Interviewer: What is the target, and where does the binder sit?

Designer: It is HU, a bacterial DNA-binding protein. An 86-residue minibinder with three helices lies across its arginine- and lysine-rich strands and a neighbouring hydrophobic surface. All structures and binding effects here come from computer prediction, not laboratory measurement.

Interviewer: The target sequence is MANKTDLVNSVAEKAELSKKDAAKAVEALFETIQENLSKGEKVQLIGFGNFEVRERAARKGRNPRTKEEIDIPASKVPAFKPGKALKDAVK

The starting binder is SHPLIREMDRLIRRIEAELFSPSDRSAEFVLRVDRESERIWREVDRIAYATDDIDLIRRLDRRYADLTFAAALLKIQAILRARANQ

Predicted complex (target, then binder):
Amino acid sequence: MANKTDLVNSVAEKAELSKKDAAKAVEALFETIQENLSKGEKVQLIGFGNFEVRERAARKGRNPRTKEEIDIPASKVPAFKPGKALKDAVK
Amino acid sequence: SHPLIREMDRLIRRIEAELFSPSDRSAEFVLRVDRESERIWREVDRIAYATDDIDLIRRLDRRYADLTFAAALLKIQAILRARANQ
């Protein structure tokens, strides 16, 4: 994505890395976040915000065509809450 | 498609436009996206408990996940821009 490229360039400059190494670091960061969220674990990044998991329990439902009972699986959905520090920095 | 999915699509497109061509008001937009995302979550959750349509539930949850990661990218860009201006 175009914004991923801009992020990679910024990381490369600030961390004094090649663009190739910065791209690897950015990809690894997002993969790590996704892995933790898939396990139901929050990811807290002080000064940035929190990735949270919002859950719905499994339940029974009913197929509207057959009228048979069905299992509706549990859901785990990622959400992001921005941190207070950014709000203060831009006032 | 479902109206709520279209709403999330529109918000994601607004986020993508800001990411591509950042404005001076990116921090305000992060806060607006946060408020809209919370409202949208309440609707996703309400619909998911009101229907037995597993495919609809999955599509809503998937699109909300897409919105979540778009919002996180927006925040990263806002932080980087704020630090560049200091």
């Amino acid at each position: 994505m175009a914004n991923k490229t801009d992020l990679v360039n910024s990381v490369a400059e600030k961390a004094e890395l090649s663009k190739k190494d910065a791209a690897k670091a950015v990809e690894a960061l997002f993969e790590t976040i996704q892995e933790n969220l898939s396990k139901g674990e929050k990811v807290q990044l002080i000064g940035f915000g929190n990735f949270e998991v919002r859950e719905r329990a499994a339940r029974k439902g009913r197929n509207p065509r057959t009228k048979e009972e069905i299992d509706i699986p549990a859901s785990k959905v990622p959400a992001f809450k921005p941190g207070k520090a950014l709000k203060d920095a831009v006032k | 498609s479902h109206p709520l999915i279209r709403e999330m699509d529109r918000l994601i497109r607004r986020i993508e436009a800001e990411l591509f061509s950042p404005s001076d008001r990116s921090a305000e937009f992060v806060l607006r996206v946060d408020r809209e995302s919370e409202r949208i979550w309440r609707e996703v959750d309400r619909i998911a408990y009101a229907t037995d349509d597993i495919d609809l539930i999955r599509r809503l949850d998937r699109r909300y996940a897409d919105l979540t990661f778009a919002a996180a990218l927006l925040k990263i860009q806002a932080i980087l821009r704020a630090r560049a201006n200091q």

Each candidate is compared with the reference, meaning the best design so far. How would you classify the predicted effect of E38L: enhancing, neutral or detrimental?

Designer: Detrimental. Glu38, on the binder's second helix, forms salt bridges with target Arg54 and Lys81. Leucine has no charge to offer them and finds no stable partner. Binder Asp34, Tyr64 and Thr68 also lose some packing, so the cost may spread beyond the edited position.

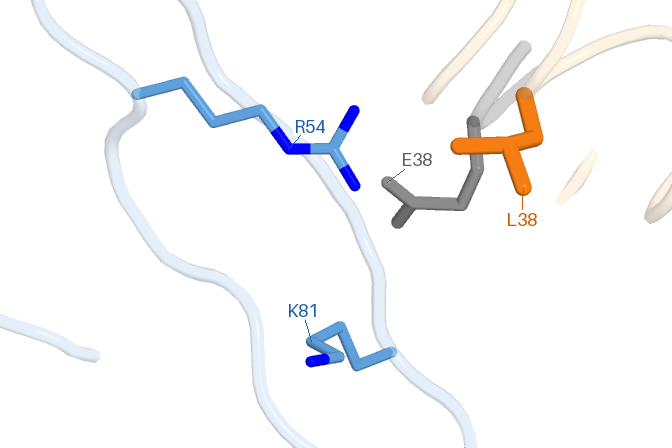
E38L near target Arg54 and Lys81, with the old side chain gray, the new one orange and target residues blue. These views use one predicted model apiece and draw its polar contacts as dashes; the description keeps to bonds found in a majority of the models.

Interviewer: A quick check on I57Q: gain, loss or wash?

Designer: A large predicted loss. Ile57, on the binder's third helix, only grazes target Arg56, Arg59, Ile72 and Ser75, yet with glutamine the binder cannot be placed reliably. Those light contacts don't explain so much damage. Perhaps isoleucine also supports the binder's own fold.

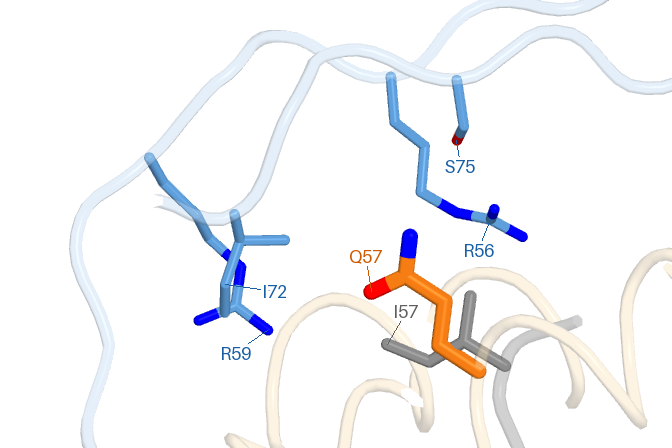
I57Q with target Arg56, Arg59, Ile72 and Ser75.

Interviewer: What happens to affinity when D34T is introduced?

Designer: Predicted affinity holds about steady, and the reference stays. On the second helix, threonine keeps binder Asp34's packing against target Pro82 but gives up its salt bridge to target Lys81. Binder Glu38 loses its bridge to that lysine too, suggesting that pairing with it is dispensable.

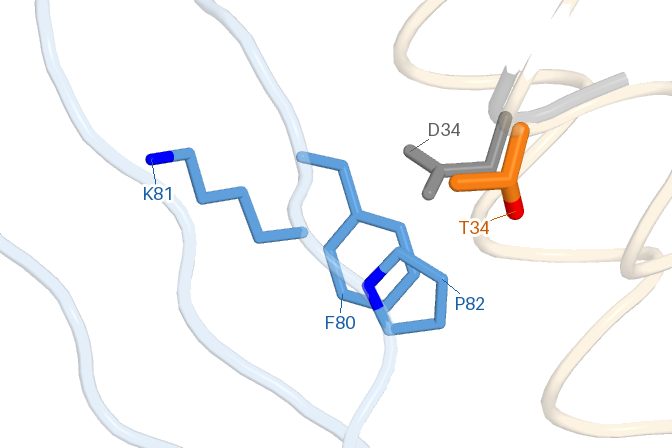
D34T beside target Phe80, Lys81 and Pro82.

Interviewer: Which direction does affinity move with E16V/L80R?

Designer: Downward, in the prediction. Binder position 16, on the first helix, only brushes the target's N-terminus with either residue. On the third helix, binder Leu80 rests against target Lys14, whereas arginine hardly reaches it, possibly through charge repulsion. Binder Tyr64, Thr68 and Phe69 also lose contacts at target Val77 and Pro78. Neither edit can be blamed alone.

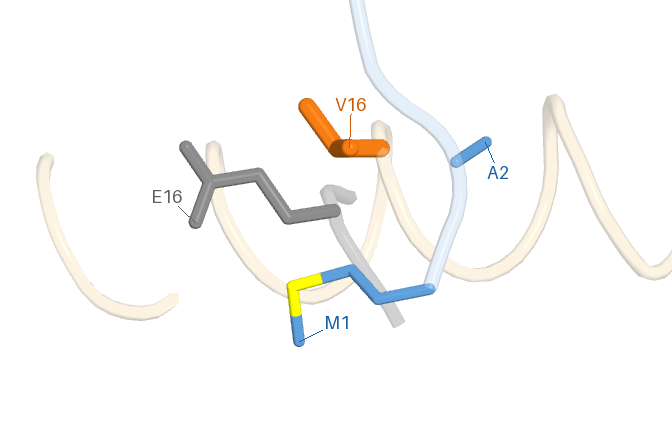
E16V near target Met1 and Ala2.

Interviewer: So if I introduce D34A/D61N, does binding go down?

Designer: No, it is predicted to stay about level. Alanine still meets target Pro82, though the bridges to target Lys81 disappear again. Binder Asp61, on the third helix, pairs with target Arg56, hydrogen-bonds to Ser75 and touches Val77. The similarly shaped asparagine keeps these partners, replacing the salt bridge with a hydrogen bond, which may be why it is tolerated. Neither edit is kept.

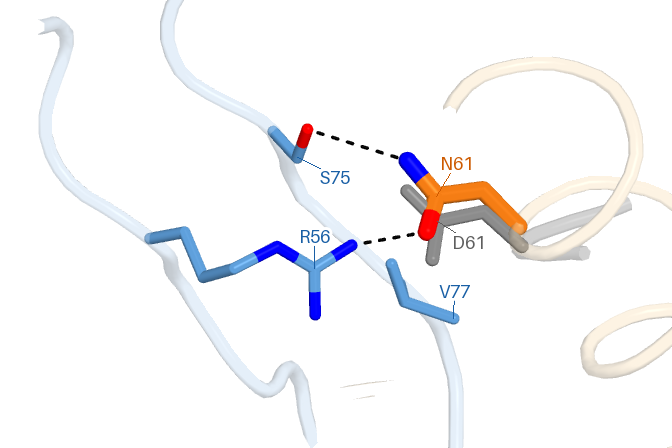
D61N with target Arg56, Ser75 and Val77.

Interviewer: Does A48Q make the binder bind better?

Designer: No, predicted binding is far worse. Binder Ala48, late in the second helix, sits against target Arg56 while its backbone hydrogen-bonds to target Arg59. Glutamine yields no trustworthy complex. A plausible reading is that such a close approach leaves little room for a longer side chain.

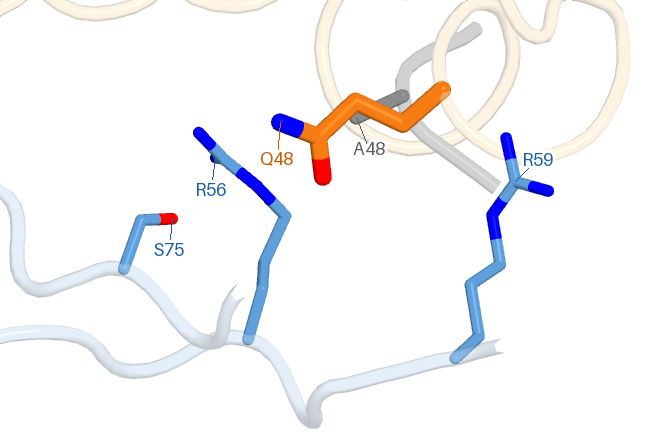
A48Q beside target Arg56, Arg59 and Ser75.

Interviewer: Is Y49D/Y64L expected to be enhancing, neutral or detrimental?

Designer: Strongly detrimental. Binder Tyr49, on the second helix, leans on target Arg56. Binder Tyr64, on the third, hydrogen-bonds to target Arg54 and covers Val77 and Ala79. With both rings gone, the binder's placement becomes uncertain. Lost packing surface could be responsible, but the two effects cannot be separated here.

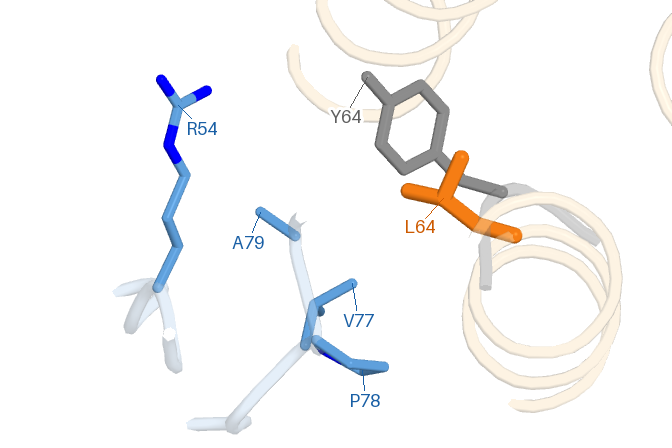
Y64L with target Arg54, Val77, Pro78 and Ala79.

Interviewer: And L19F/L80P: gain, loss or wash?

Designer: A predicted wash, so the reference stands. On the first helix, binder Leu19 touches target Asn3, while phenylalanine reaches target Leu7 and Ser10. Binder Phe20, Leu31 and Leu73 gain contacts too. Proline at binder position 80 gives up target Lys14 and tends to disrupt helices. The edits might offset each other, or both might matter little.

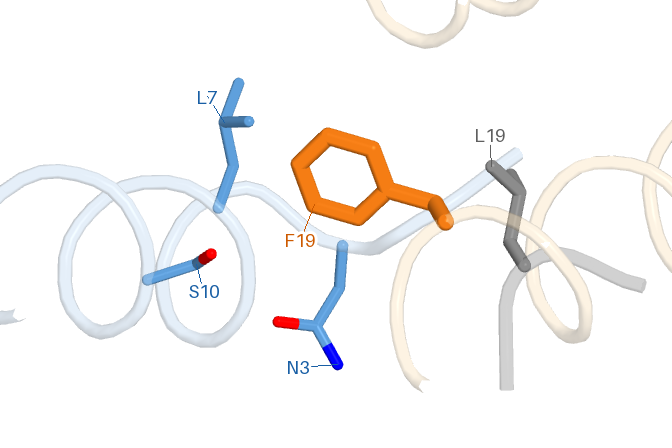
L19F near target Asn3, Leu7 and Ser10.

Interviewer: What happens to affinity with A65F?

Designer: Computed affinity falls. Binder Ala65, on the third helix, fits against target Pro78. The phenylalanine candidate has no dependable bound arrangement, so crowding is only an inference, but a large ring may not fit where a methyl group does.

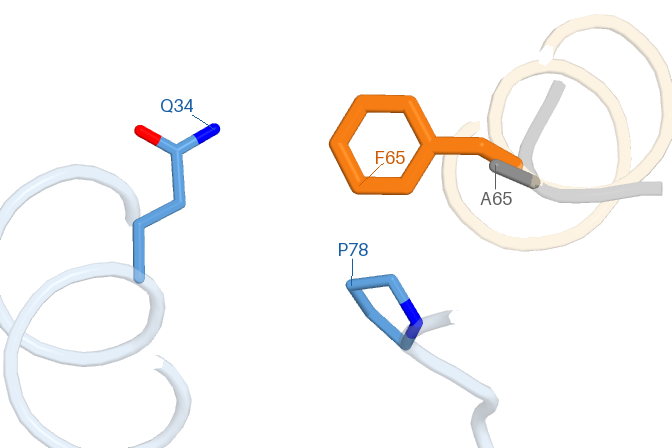
A65F beside target Gln34 and Pro78.

Interviewer: Which way does affinity move with V30A?

Designer: Sharply upward in the prediction, and this candidate becomes the reference. Binder Val30, on the second helix, contacts target Pro82, whereas alanine meets target Leu86. Binder Ala27 gains target Ala89, and binder Leu31 gains target Leu86 and Val90, although binder Tyr64 loses target Ala79. The smaller side chain seems to let this helix settle against the target's C-terminal helix. Alanine also favors helical structure more than valine does.

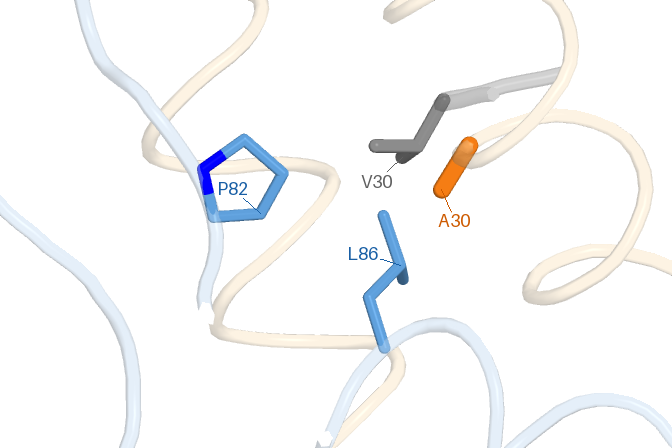
V30A with target Pro82 and Leu86.

Interviewer: If I add E38Q/D52Q to that reference, does binding go down?

Designer: Yes, predicted binding drops steeply. Binder Gln38 holds neither target Arg54 nor Lys81. Binder Asp52, in the loop between the second and third helices, forms a salt bridge with target Arg59, touches Gly61 and Ile72, and hydrogen-bonds to the Arg62 backbone. Glutamine retains only the Gly61 and Arg62 contacts. Removing charge pairing at both sites probably contributes, and some packing elsewhere goes too.

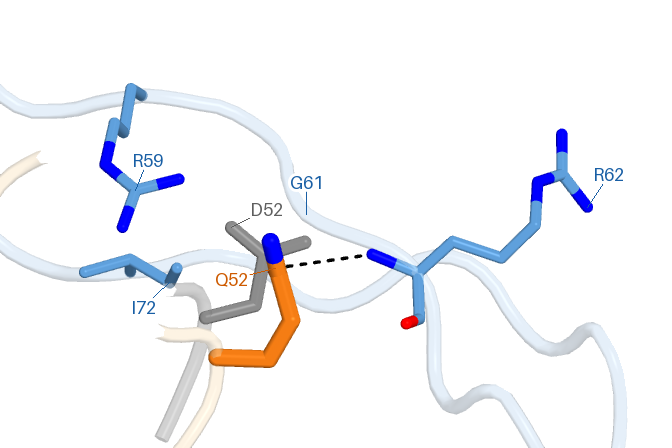
D52Q among target Arg59, Gly61, Arg62 and Ile72.

Interviewer: How would you classify D52T?

Designer: Detrimental to predicted affinity. Threonine lies against target Gly61, Arg62, Ile70 and Ile72, but lacks the aspartate's salt bridge and its hydrogen bond to the target backbone. Binder Tyr49 gains a backbone hydrogen bond to target Arg59, while binder Thr68 and Arg83 lose some packing. The new contacts apparently cannot replace what the carboxylate supplies.

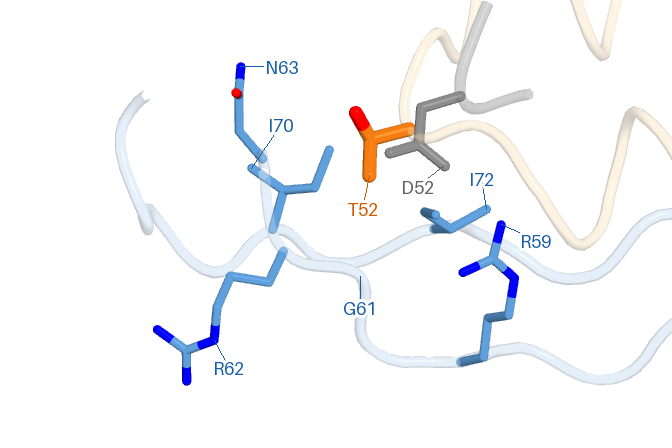
D52T with target Arg59, Gly61, Arg62, Asn63, Ile70 and Ile72.

Interviewer: Is Y49L a gain, a loss or a wash?

Designer: A wash, as modelled, and it is not kept. Leucine rests on target Arg56 as tyrosine does, though binder Asp45 loses its packing there. An aromatic ring therefore seems optional. That doesn't settle which edit hurts in Y49D/Y64L, since aspartate is shorter and charged.

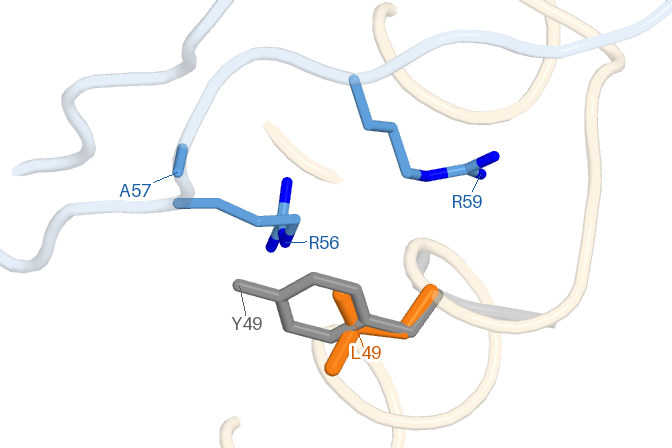
Y49L beside target Arg56, Ala57 and Arg59.

Interviewer: What happens to affinity when E38A/D61L goes in?

Designer: Predicted affinity falls a long way, and no reliable complex emerges. Alanine cannot make binder Glu38's salt bridges, and leucine cannot reproduce binder Asp61's polar contacts with target Arg56 and Ser75. The earlier tolerance of asparagine hints that hydrogen bonding matters at binder position 61, but this pair doesn't isolate it.

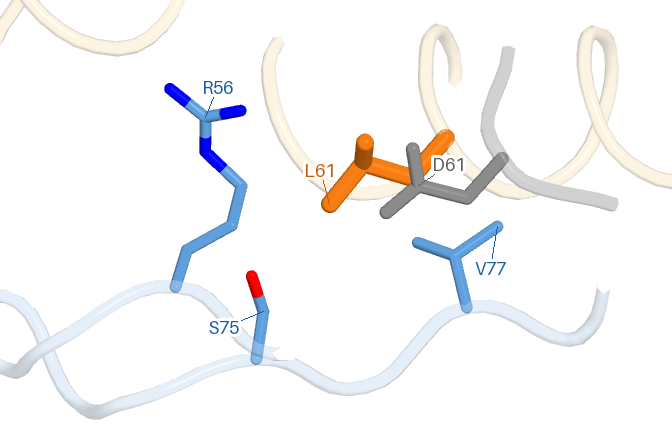
D61L near target Arg56, Ser75 and Val77.

Interviewer: Which direction does affinity take with E38Q alone?

Designer: Downward, by prediction. Glutamine is close to glutamate in size, yet loses hold of target Arg54 and Lys81 while the other contacts stay unchanged. That points to the charge itself. The decline is smaller than with E38Q/D52Q, suggesting that D52Q adds its own cost in that pair.

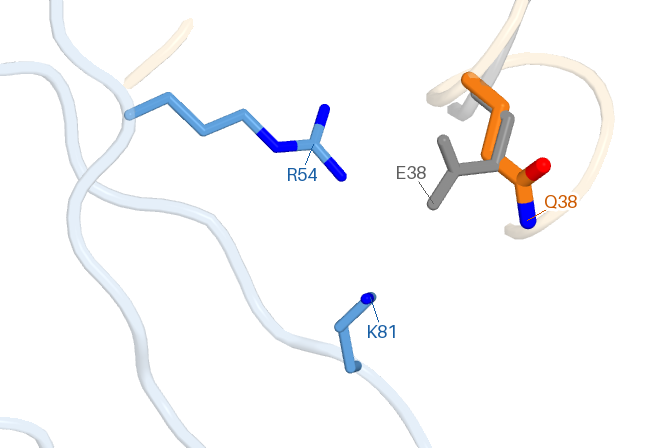
E38Q with target Arg54 and Lys81.

Interviewer: Does F20A/L73M make the binder bind better?

Designer: Yes, predicted binding goes up, and both edits join the reference. Binder Phe20, on the first helix, has no lasting target contact, and alanine just skims target Lys4. On the third helix, binder Leu73 grazes target Leu7, whereas flexible methionine settles against target Phe30. Binder Pro22 and Gln77 gain contacts around target Asp6, while binder Asp45 and Thr68 lose some packing and Tyr64 its hydrogen bond. A closer fit near the target's N-terminal helices may explain the gain, but neither edit can take sole credit.

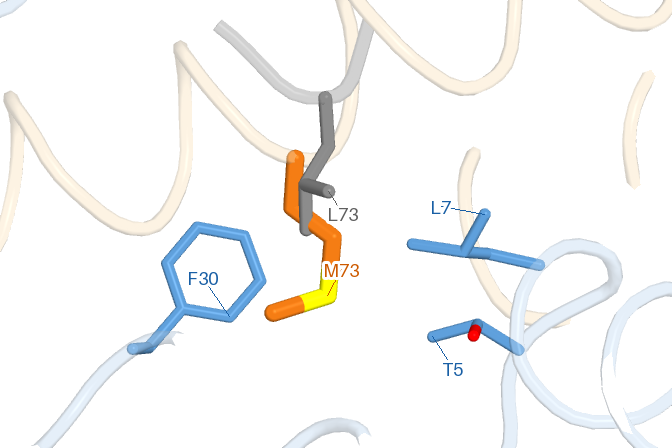
L73M near target Thr5, Leu7 and Phe30.

Interviewer: Which design comes out best overall?

Designer: The one carrying F20A/V30A/L73M. It is predicted to bind far better than the start, with a confidently modelled interface. Its sequence is SHPLIREMDRLIRRIEAELASPSDRSAEFALRVDRESERIWREVDRIAYATDDIDLIRRLDRRYADLTFAAAMLKIQAILRARANQ

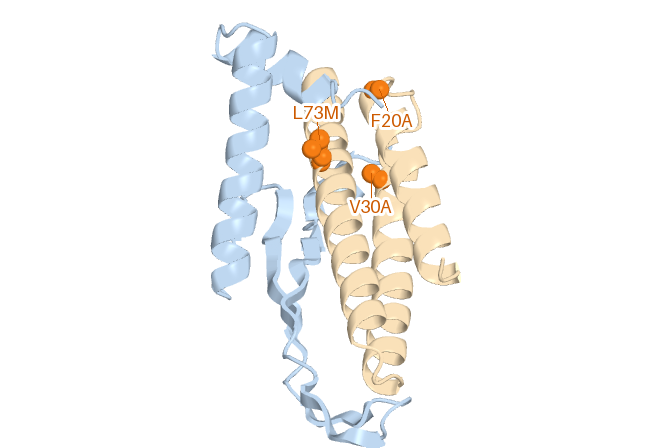
The whole final complex, with the target pale blue, the binder pale orange and side chains that differ from the start as orange spheres.

Interviewer: So what does this target want from a binder?

Designer: The predictions favor acidic side chains at particular places along its basic strands: binder Glu38 facing target Arg54 and Lys81, and binder Asp52 facing target Arg59. Other charges look less important. Binder position 34 accepts threonine, and alanine there is tolerated alongside an asparagine at 61 that preserves hydrogen bonding.

They also favor alanine where the binder approaches closely, at positions 30, 48 and 65, and hydrophobic packing nearby. Binder Leu31 meets the target's C-terminal helix, position 49 takes tyrosine or leucine, and Met73, introduced with Ala20, reaches target Phe30. Binder Phe69, Ala72, Ile76 and Ile79 cover the surface around target Phe48, Phe51 and Phe80, although no edit probes them.

They argue against neutralizing binder Glu38 or Asp52, enlarging the three close-fitting alanines, making Ile57 polar, or pairing Y49D with Y64L. Sparse target contact is no guarantee that a residue can be changed freely, and a smaller side chain can improve the modelled fit of its neighbours.